The starting design is an 85-residue minibinder with three helices and a strand. Its target is an OsmC family protein from a candidate division NC10 bacterium, and at the outset the binder has no reliable placement on it. All structures and outcomes here are computed predictions, untested at the bench.

Target sequence: MFIPVTATSGEGLAVTIQARAHRLVPNEPADSGGTDTGPDPYSLLLVALGACTAMTLHLYARRKGWPRAHVTVCLQ

Starting binder: SNLTVEEAAMRQARPQVIFKEQGMDDVKMNVEVEGLSEKQKKELLSFLKSIQKEVDKKMEEAPPEKRIAEAEAAVAKMAAAMLNN

The two are predicted to dock like this:
């Protein structure tokens, strides 16, 4: 059975996320009660949009035969 | 992040996408591309503008709490369509 994402709490606000074979550990900044060792949950939403956009543009460049294009996406 | 006049001038040739949400702070997207000729940049800008149109549509149609997720889904759908052509 495929489990796409699990999120497991620990002692503080850090959360261990397993996404298929990959691991992330979001947290919160200190002024929100965390230890600032990883992106906060809202930032993870921006990560999804930013990563999807950068990957899509990279794939477009590859399809056009532009393999050396480097794309940086900034979200605020 | 504040830009100097020189940094802003250096970024004029780069596409920028700004997301606006009714009743919420703007989500601003800036895209920087290196390694392309000016002609190639124009082609990428045209595709980026099509991405922006779909994202803007989702931002207008979706409830505020779903806008970022639906925008991501729209971009992913456009990528799949591109790869099938």
């Amino acid at each position: 059975m495929f489990i796409p994402v699990t999120a497991t709490s620990g002692e503080g606000l850090a959360v261990t996320i397993q996404a298929r074979a990959h691991r992330l550990v979001p947290n919160e900044p200190a002024d929100s009660g965390g230890t600032d060792t990883g992106p906060d949950p809202y930032s993870l939403l921006l990560v999804a949009l930013g990563a999807c956009t950068a990957m899509t543009l990279h794939l477009y460049a590859r399809r056009k035969g532009w393999p050396r294009a480097h794309v940086t996406v900034c979200l605020q | 992040s504040n830009l100097t006049v020189e940094e802003a001038a250096m970024r004029q040739a780069r596409p920028q996408v700004i997301f606006k949400e009714q009743g919420m702070d703007d989500v601003k997207m800036n895209v920087e591309v290196e390694g392309l000729s000016e002609k190639q940049k124009k082609e990428l800008l045209s595709f980026l503008k099509s991405i922006q149109k779909e994202v803007d549509k989702k931002m207008e149609e979706a409830p505020p709490e779903k806008r970022i997720a639906e925008a991501e889904a729209a971009v992913a759908k456009m990528a799949a369509a591109m790869l099938n052509n």

Each step makes one mutation in the baseline, the best binder so far.

## Step 1: Asn30 to Pro

Asn30 lies in the binder's strand, with no assignable contacts. In silico, the proline variant's affinity is on par with the baseline. Its placement is just as uncertain, so little is learned about proline here, and Asn30 stays.

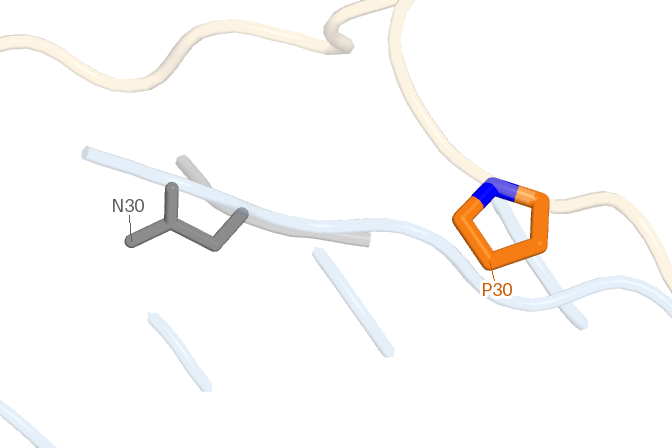
Asn30 to Pro, with the old binder overlaid on the new pose, the old side chain gray and the new orange; target residues, blue in close-ups, are too distant to appear. The close-ups each come from a single predicted structure, whose polar contacts are dashed; the description keeps to bonds found in a majority of the models.

## Step 2: Glu43 to Asp

Glu43, in the binder's second helix, likewise has no defined partner. With aspartate, predicted affinity rises, and this becomes the baseline. The binder now docks credibly: Asp43 hydrogen-bonds to target Tyr60, rests against Tyr60 and Trp66, and forms a salt bridge with Lys64. The shorter side chain probably positions the same charge better.

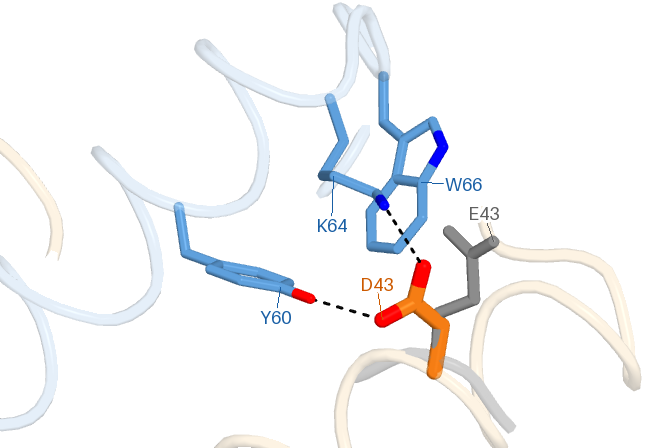
Glu43 to Asp, with target Tyr60, Lys64 and Trp66.

## Step 3: Asp43 to Leu

Leucine replaces the aspartate that engages target Tyr60, Lys64 and Trp66. The modelled interaction loses strength. Leu43 touches Trp66 and has a backbone hydrogen bond with Tyr60, but the salt bridge disappears and binder Phe47 leaves target Leu57. A short, charged residue seems preferred, and Asp43 stays.

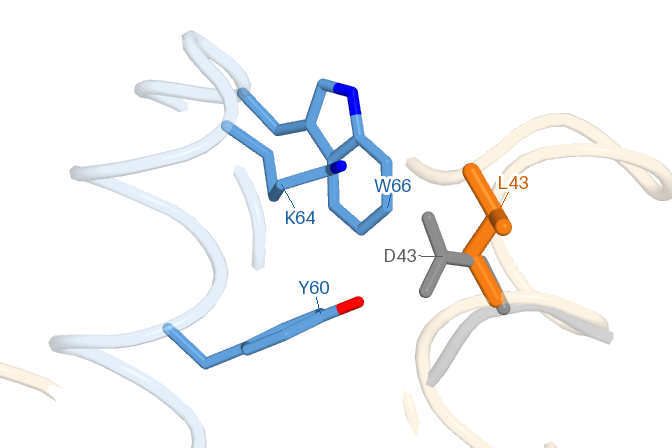
Asp43 to Leu, with target Tyr60, Lys64 and Trp66.

## Step 4: Glu32 to Gln

Binder strand residue Glu32, whose backbone pairs with target Thr72, becomes glutamine. No net effect on binding is predicted. The pairing persists, as suits a bond that needs no side chain, although binder Leu44 loses touch with target Trp66. Glu32 is retained.

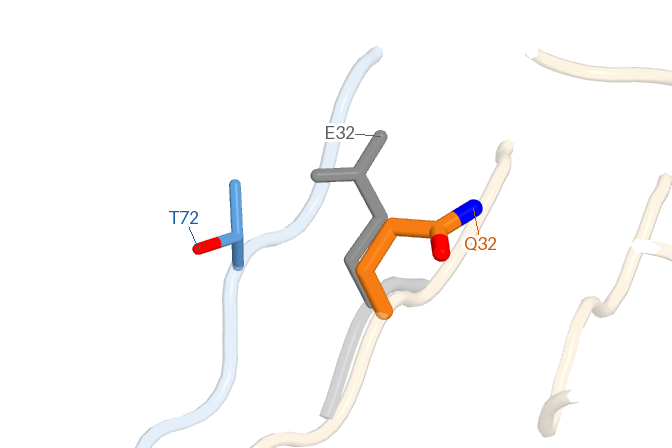
Glu32 to Gln, with target Thr72.

## Step 5: Phe47 to Tyr

Phe47, in the binder's second helix, lies against target Thr56, Leu57 and Tyr60. In silico, the tyrosine variant's affinity declines sharply. The binder can no longer be placed reliably, perhaps because the added hydroxyl is costly to bury. Phe47 stays.

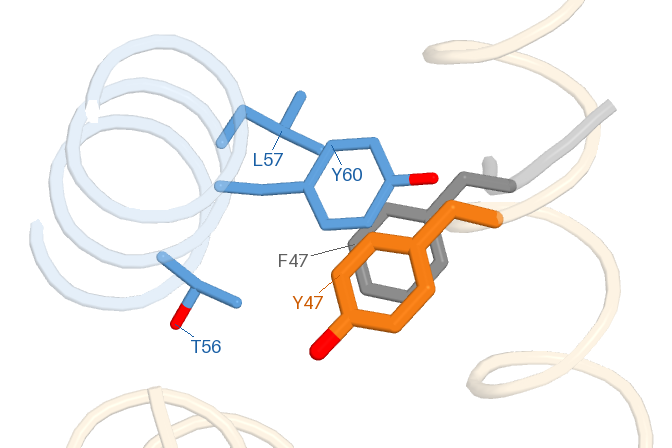
Phe47 to Tyr, with target Thr56, Leu57 and Tyr60.

## Step 6: Leu83 to Val

Leu83, in the binder's third helix, has a backbone hydrogen bond with target Arg63. With valine, computed affinity falls, and the docking becomes uncertain. A backbone contact does not explain this, though valine's shorter reach may matter. Leu83 is kept.

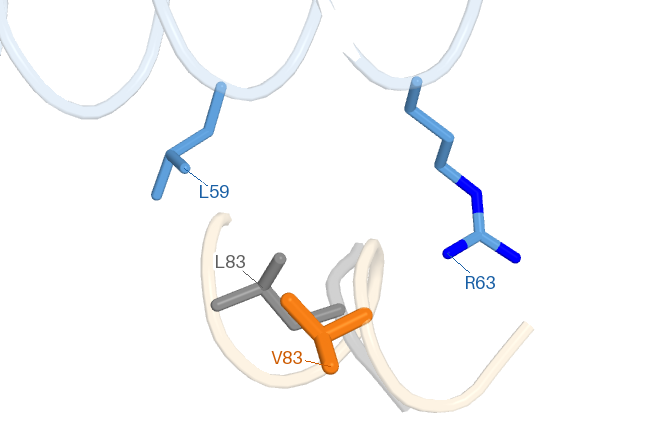
Leu83 to Val, with target Leu59 and Arg63.

## Step 7: Phe47 to Gln

Glutamine replaces the binder ring that covers target Thr56, Leu57 and Tyr60. The predicted interaction loses much of its strength, and no dependable arrangement emerges. A polar amide is probably a poor substitute on this largely nonpolar patch, and the baseline stands.

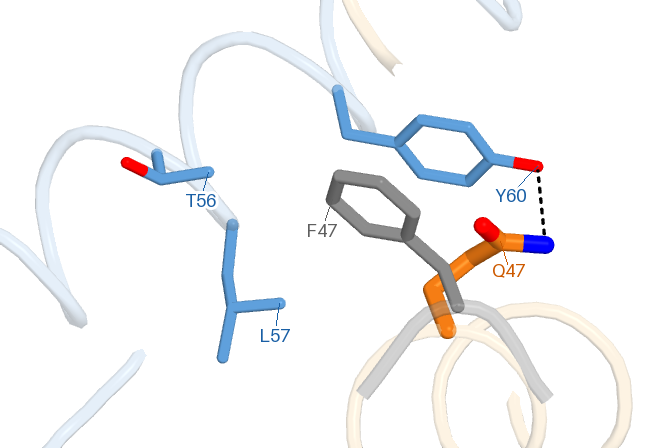
Phe47 to Gln, with target Thr56, Leu57 and Tyr60.

## Step 8: Ile68 to Val

Ile68, in the binder's third helix, contacts target Tyr42, Leu45 and Leu46. Trimming it to valine leaves modelled binding about the same. Val68 keeps those partners and adds target Leu49, which binder Met29 gives up. The shifts may offset each other, and Ile68 remains.

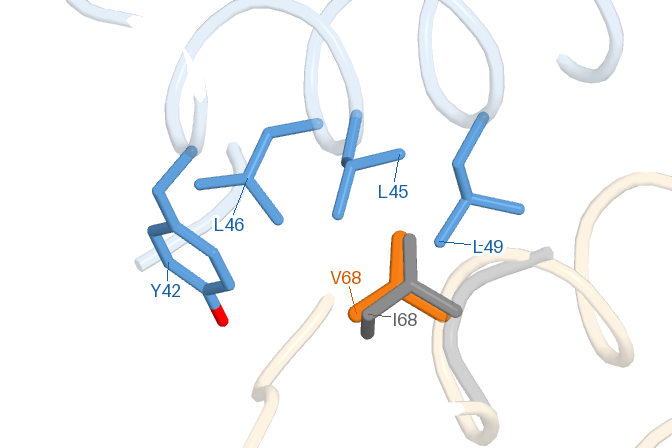
Ile68 to Val, with target Tyr42, Leu45, Leu46 and Leu49.

## Step 9: Asn30 to Tyr

In the docked baseline, binder Asn30 pairs backbone to backbone with target Cys74. In silico, the tyrosine variant's affinity declines. The pairing survives and the ring adds contact with target Gln76, so the contacts do not account for the loss. Asn30 stays.

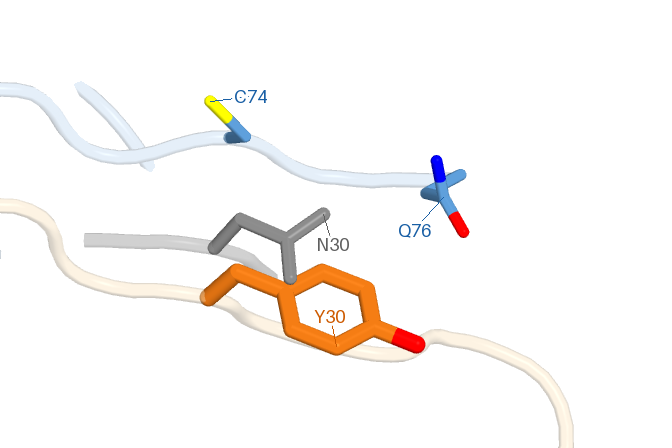
Asn30 to Tyr, with target Cys74 and Gln76.

## Step 10: Phe47 to Met

Methionine takes the place of binder Phe47 beside target Thr56, Leu57 and Tyr60. Predicted affinity falls, though less than with tyrosine or glutamine. The binder's position is again unresolved. Methionine preserves the nonpolar character but may be too flexible, and it is not adopted.

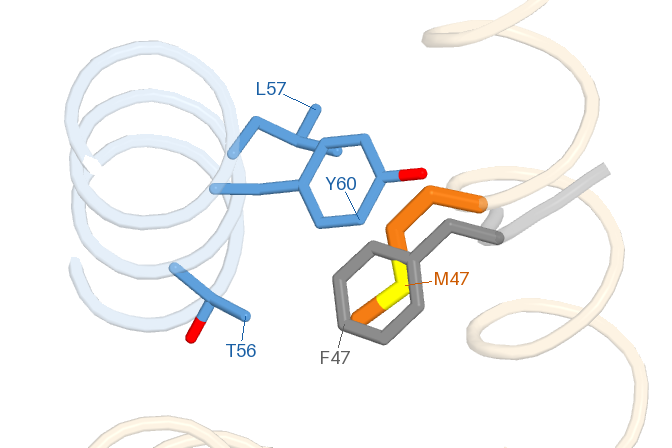
Phe47 to Met, with target Thr56, Leu57 and Tyr60.

## Step 11: Leu44 to Tyr

Leu44, in the binder's second helix, nestles among target Leu57, Tyr60 and Trp66. With tyrosine, the computed interaction weakens greatly and has no trustworthy geometry. The larger, polar-tipped ring probably does not fit this space. Leu44 is retained.

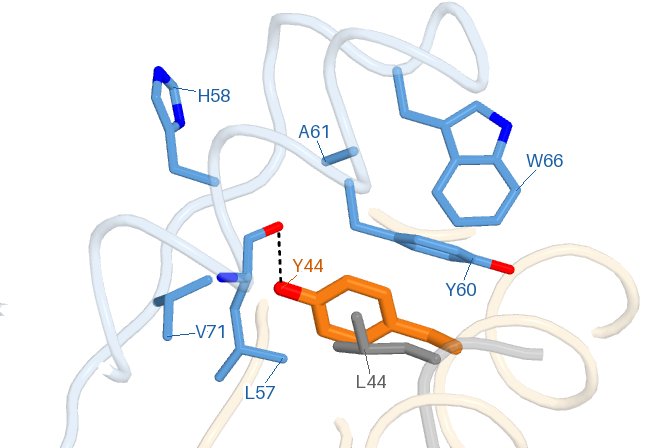
Leu44 to Tyr, with nearby target residues including Leu57, Tyr60 and Trp66.

## Step 12: Met29 to Ile

Met29 reaches from the binder's strand to target Leu49, Thr53, Val73 and Leu75. Changing it to isoleucine impairs predicted binding and leaves the placement in doubt. A long, unbranched side chain may be needed to span the target's helix and strand, and Met29 stays.

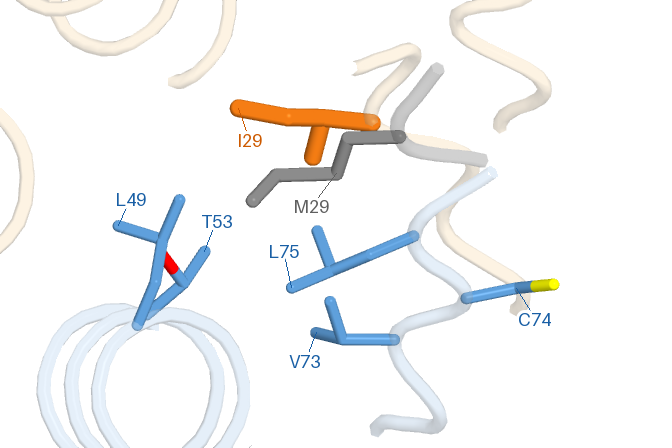
Met29 to Ile, with target Leu49, Thr53, Val73, Cys74 and Leu75.

## Step 13: Leu48 to Asn

Leu48, in the binder's second helix, touches target Leu57. In silico, the asparagine variant's affinity improves greatly, making it the baseline. Asn48 still touches Leu57, and the differences lie elsewhere. Binder Leu3 and Val5 gain contact with target Leu59, and Val5 also with Tyr60. Meanwhile binder Leu44 leaves Trp66, and binder Phe47 leaves Thr56 and Leu57. The binder may settle differently, engaging its N-terminus, but the local contact does not explain the gain.

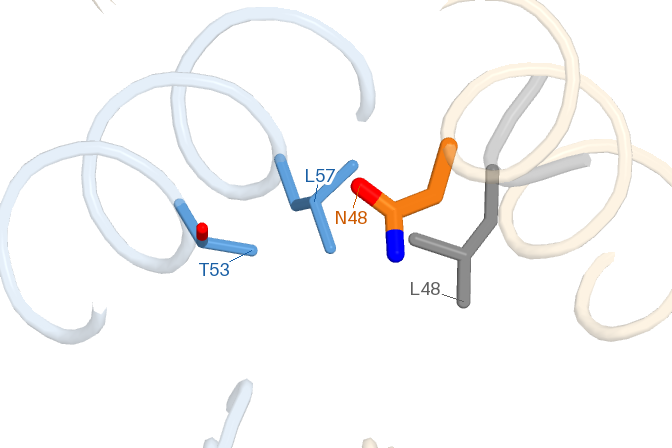
Leu48 to Asn, with target Thr53 and Leu57.

## Step 14: Phe47 to Leu

Binder Phe47 now contacts only target Tyr60. With leucine, predicted affinity stays level. Leu47 reaches both Leu57 and Tyr60, while binder Glu6 loses its salt bridge to target Arg63 and binder Val31 parts from Leu57. A branched hydrocarbon apparently can replace the ring, at least alongside Asn48. Phe47 is kept.

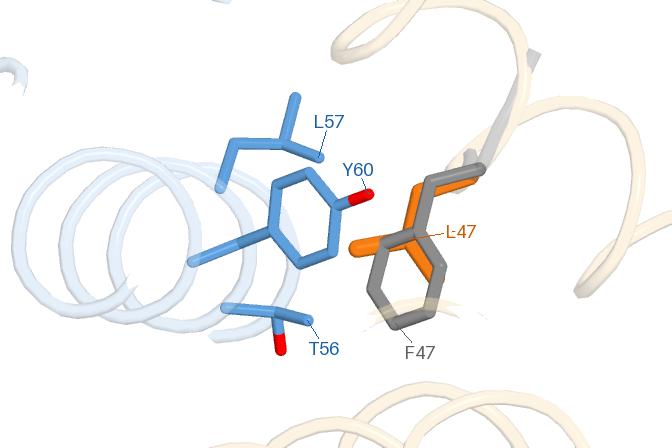
Phe47 to Leu, with target Thr56, Leu57 and Tyr60.

## Step 15: Leu83 to Ile

Binder Leu83 now leans on target Tyr60 and Arg63. With isoleucine, the modelled interaction keeps its strength, and both contacts persist. Isoleucine may supply bulk that valine lacked, although the baseline has changed between those steps. Leu83 stays.

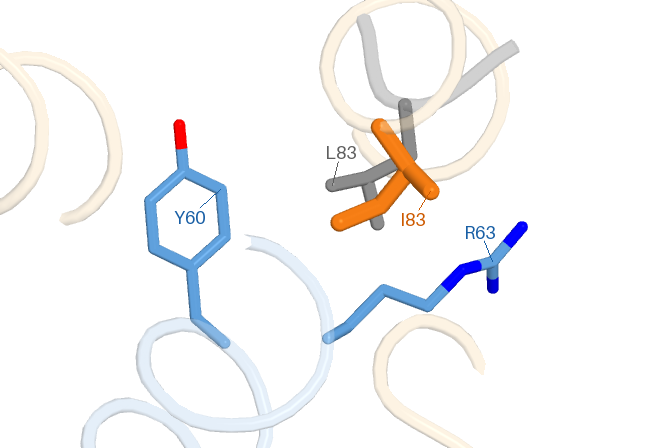
Leu83 to Ile, with target Tyr60 and Arg63.

## Step 16: Pro15 to Leu

Pro15, in the binder's first helix, has no consistent target contact. Replacing it with leucine enhances predicted binding, and the mutation is carried forward. Leu15 meets target Ala48, Leu49 and Cys52. Binder Phe47 regains Thr56 and Leu57, and binder Met82 adds a backbone hydrogen bond with Lys64, while binder Gln12 loses its Cys52 contact and its hydrogen bond to Thr53. Covering a nonpolar patch and removing a helix-disrupting proline may both help.

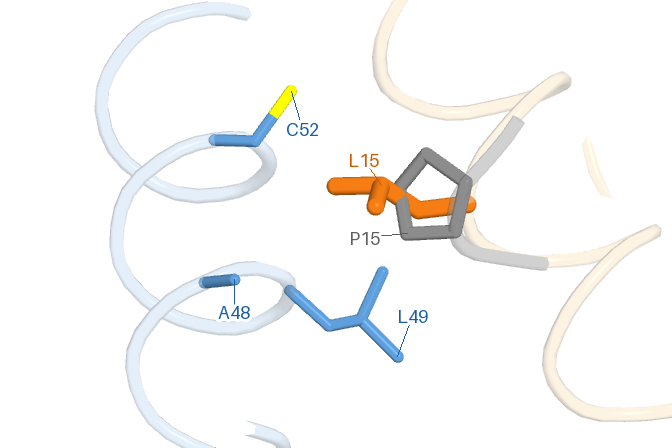
Pro15 to Leu, with target Ala48, Leu49 and Cys52.

## Step 17: Arg11 to Met

Arg11, also in the binder's first helix, only grazes target Cys52. In silico, the methionine variant's affinity matches the baseline. Met11 sits more firmly against Cys52, but binder Gln12 loses its hydrogen bond to target Thr56, possibly cancelling the benefit. Arg11 remains.

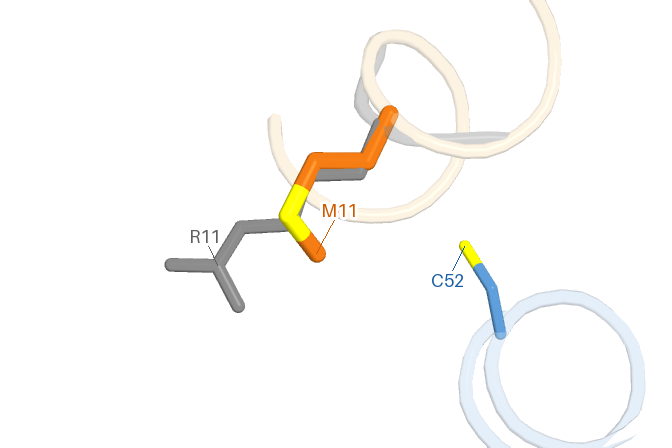
Arg11 to Met, with target Cys52.

## Step 18: Leu15 to Val

Binder Leu15 covers target Ala48, Leu49 and Cys52. With valine, computed affinity holds level. Val15 misses Ala48 but keeps the others, and binder Gln12 returns to Cys52. A smaller nonpolar residue appears sufficient, but the baseline keeps Leu15.

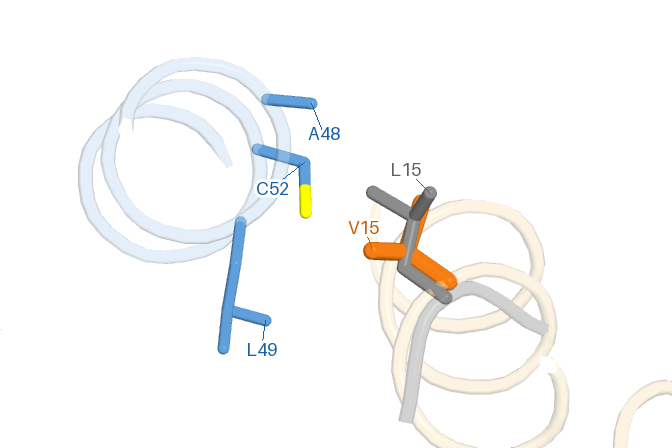
Leu15 to Val, with target Ala48, Leu49 and Cys52.

## The resulting design and what the target wants

The best design comes from step 16 and combines Glu43 to Asp, Leu48 to Asn and Pro15 to Leu. Its predicted binding is far better than that of the starting design, and its interface is modelled with confidence.

Final binder: SNLTVEEAAMRQARLQVIFKEQGMDDVKMNVEVEGLSEKQKKDLLSFNKSIQKEVDKKMEEAPPEKRIAEAEAAVAKMAAAMLNN

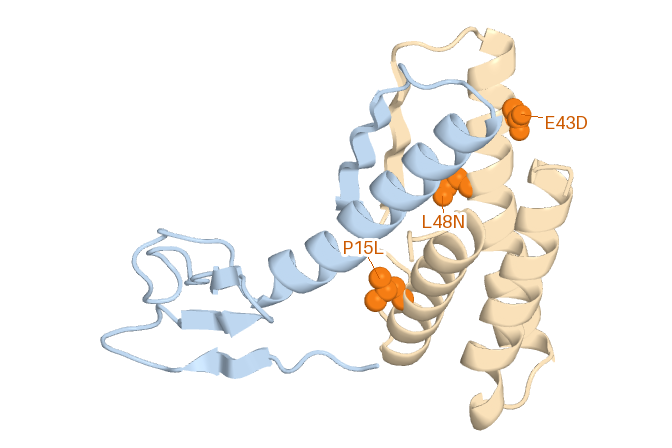
The final complex, with the target pale blue, the binder pale orange and side chains that differ from the start as orange spheres.

The predictions favor nonpolar coverage of the target's helical surface. Binder Leu15, Phe19 and Met24 cover the stretch from target Tyr42 to Cys52, with valine also acceptable at position 15. Binder Met29 bridges helix and strand and is preferred to isoleucine. Around target Leu57 and Tyr60, the favored binder residues are leucine at 44 and phenylalanine at 47, where leucine also serves once Asn48 is present. More hydrophobicity is not always better, since asparagine far outperforms leucine at 48.

Polar contacts frame this surface. The predictions favor a short acid at binder position 43, facing target Tyr60 and Lys64. Binder residues 28, 30, 32 and 34 pair through their backbones with target Gln76, Cys74, Thr72 and His70. Binder Leu3, Val5 and Leu83 gather around target Leu59, Tyr60 and Arg63, with binder Glu6 forming a salt bridge to Arg63. Position 83 accepts leucine or isoleucine.

The predictions weigh most heavily against tyrosine at binder position 44 and tyrosine or glutamine at 47. In the backgrounds tried, they also disfavor isoleucine at 29, tyrosine at 30, leucine at 43, methionine at 47 and valine at 83.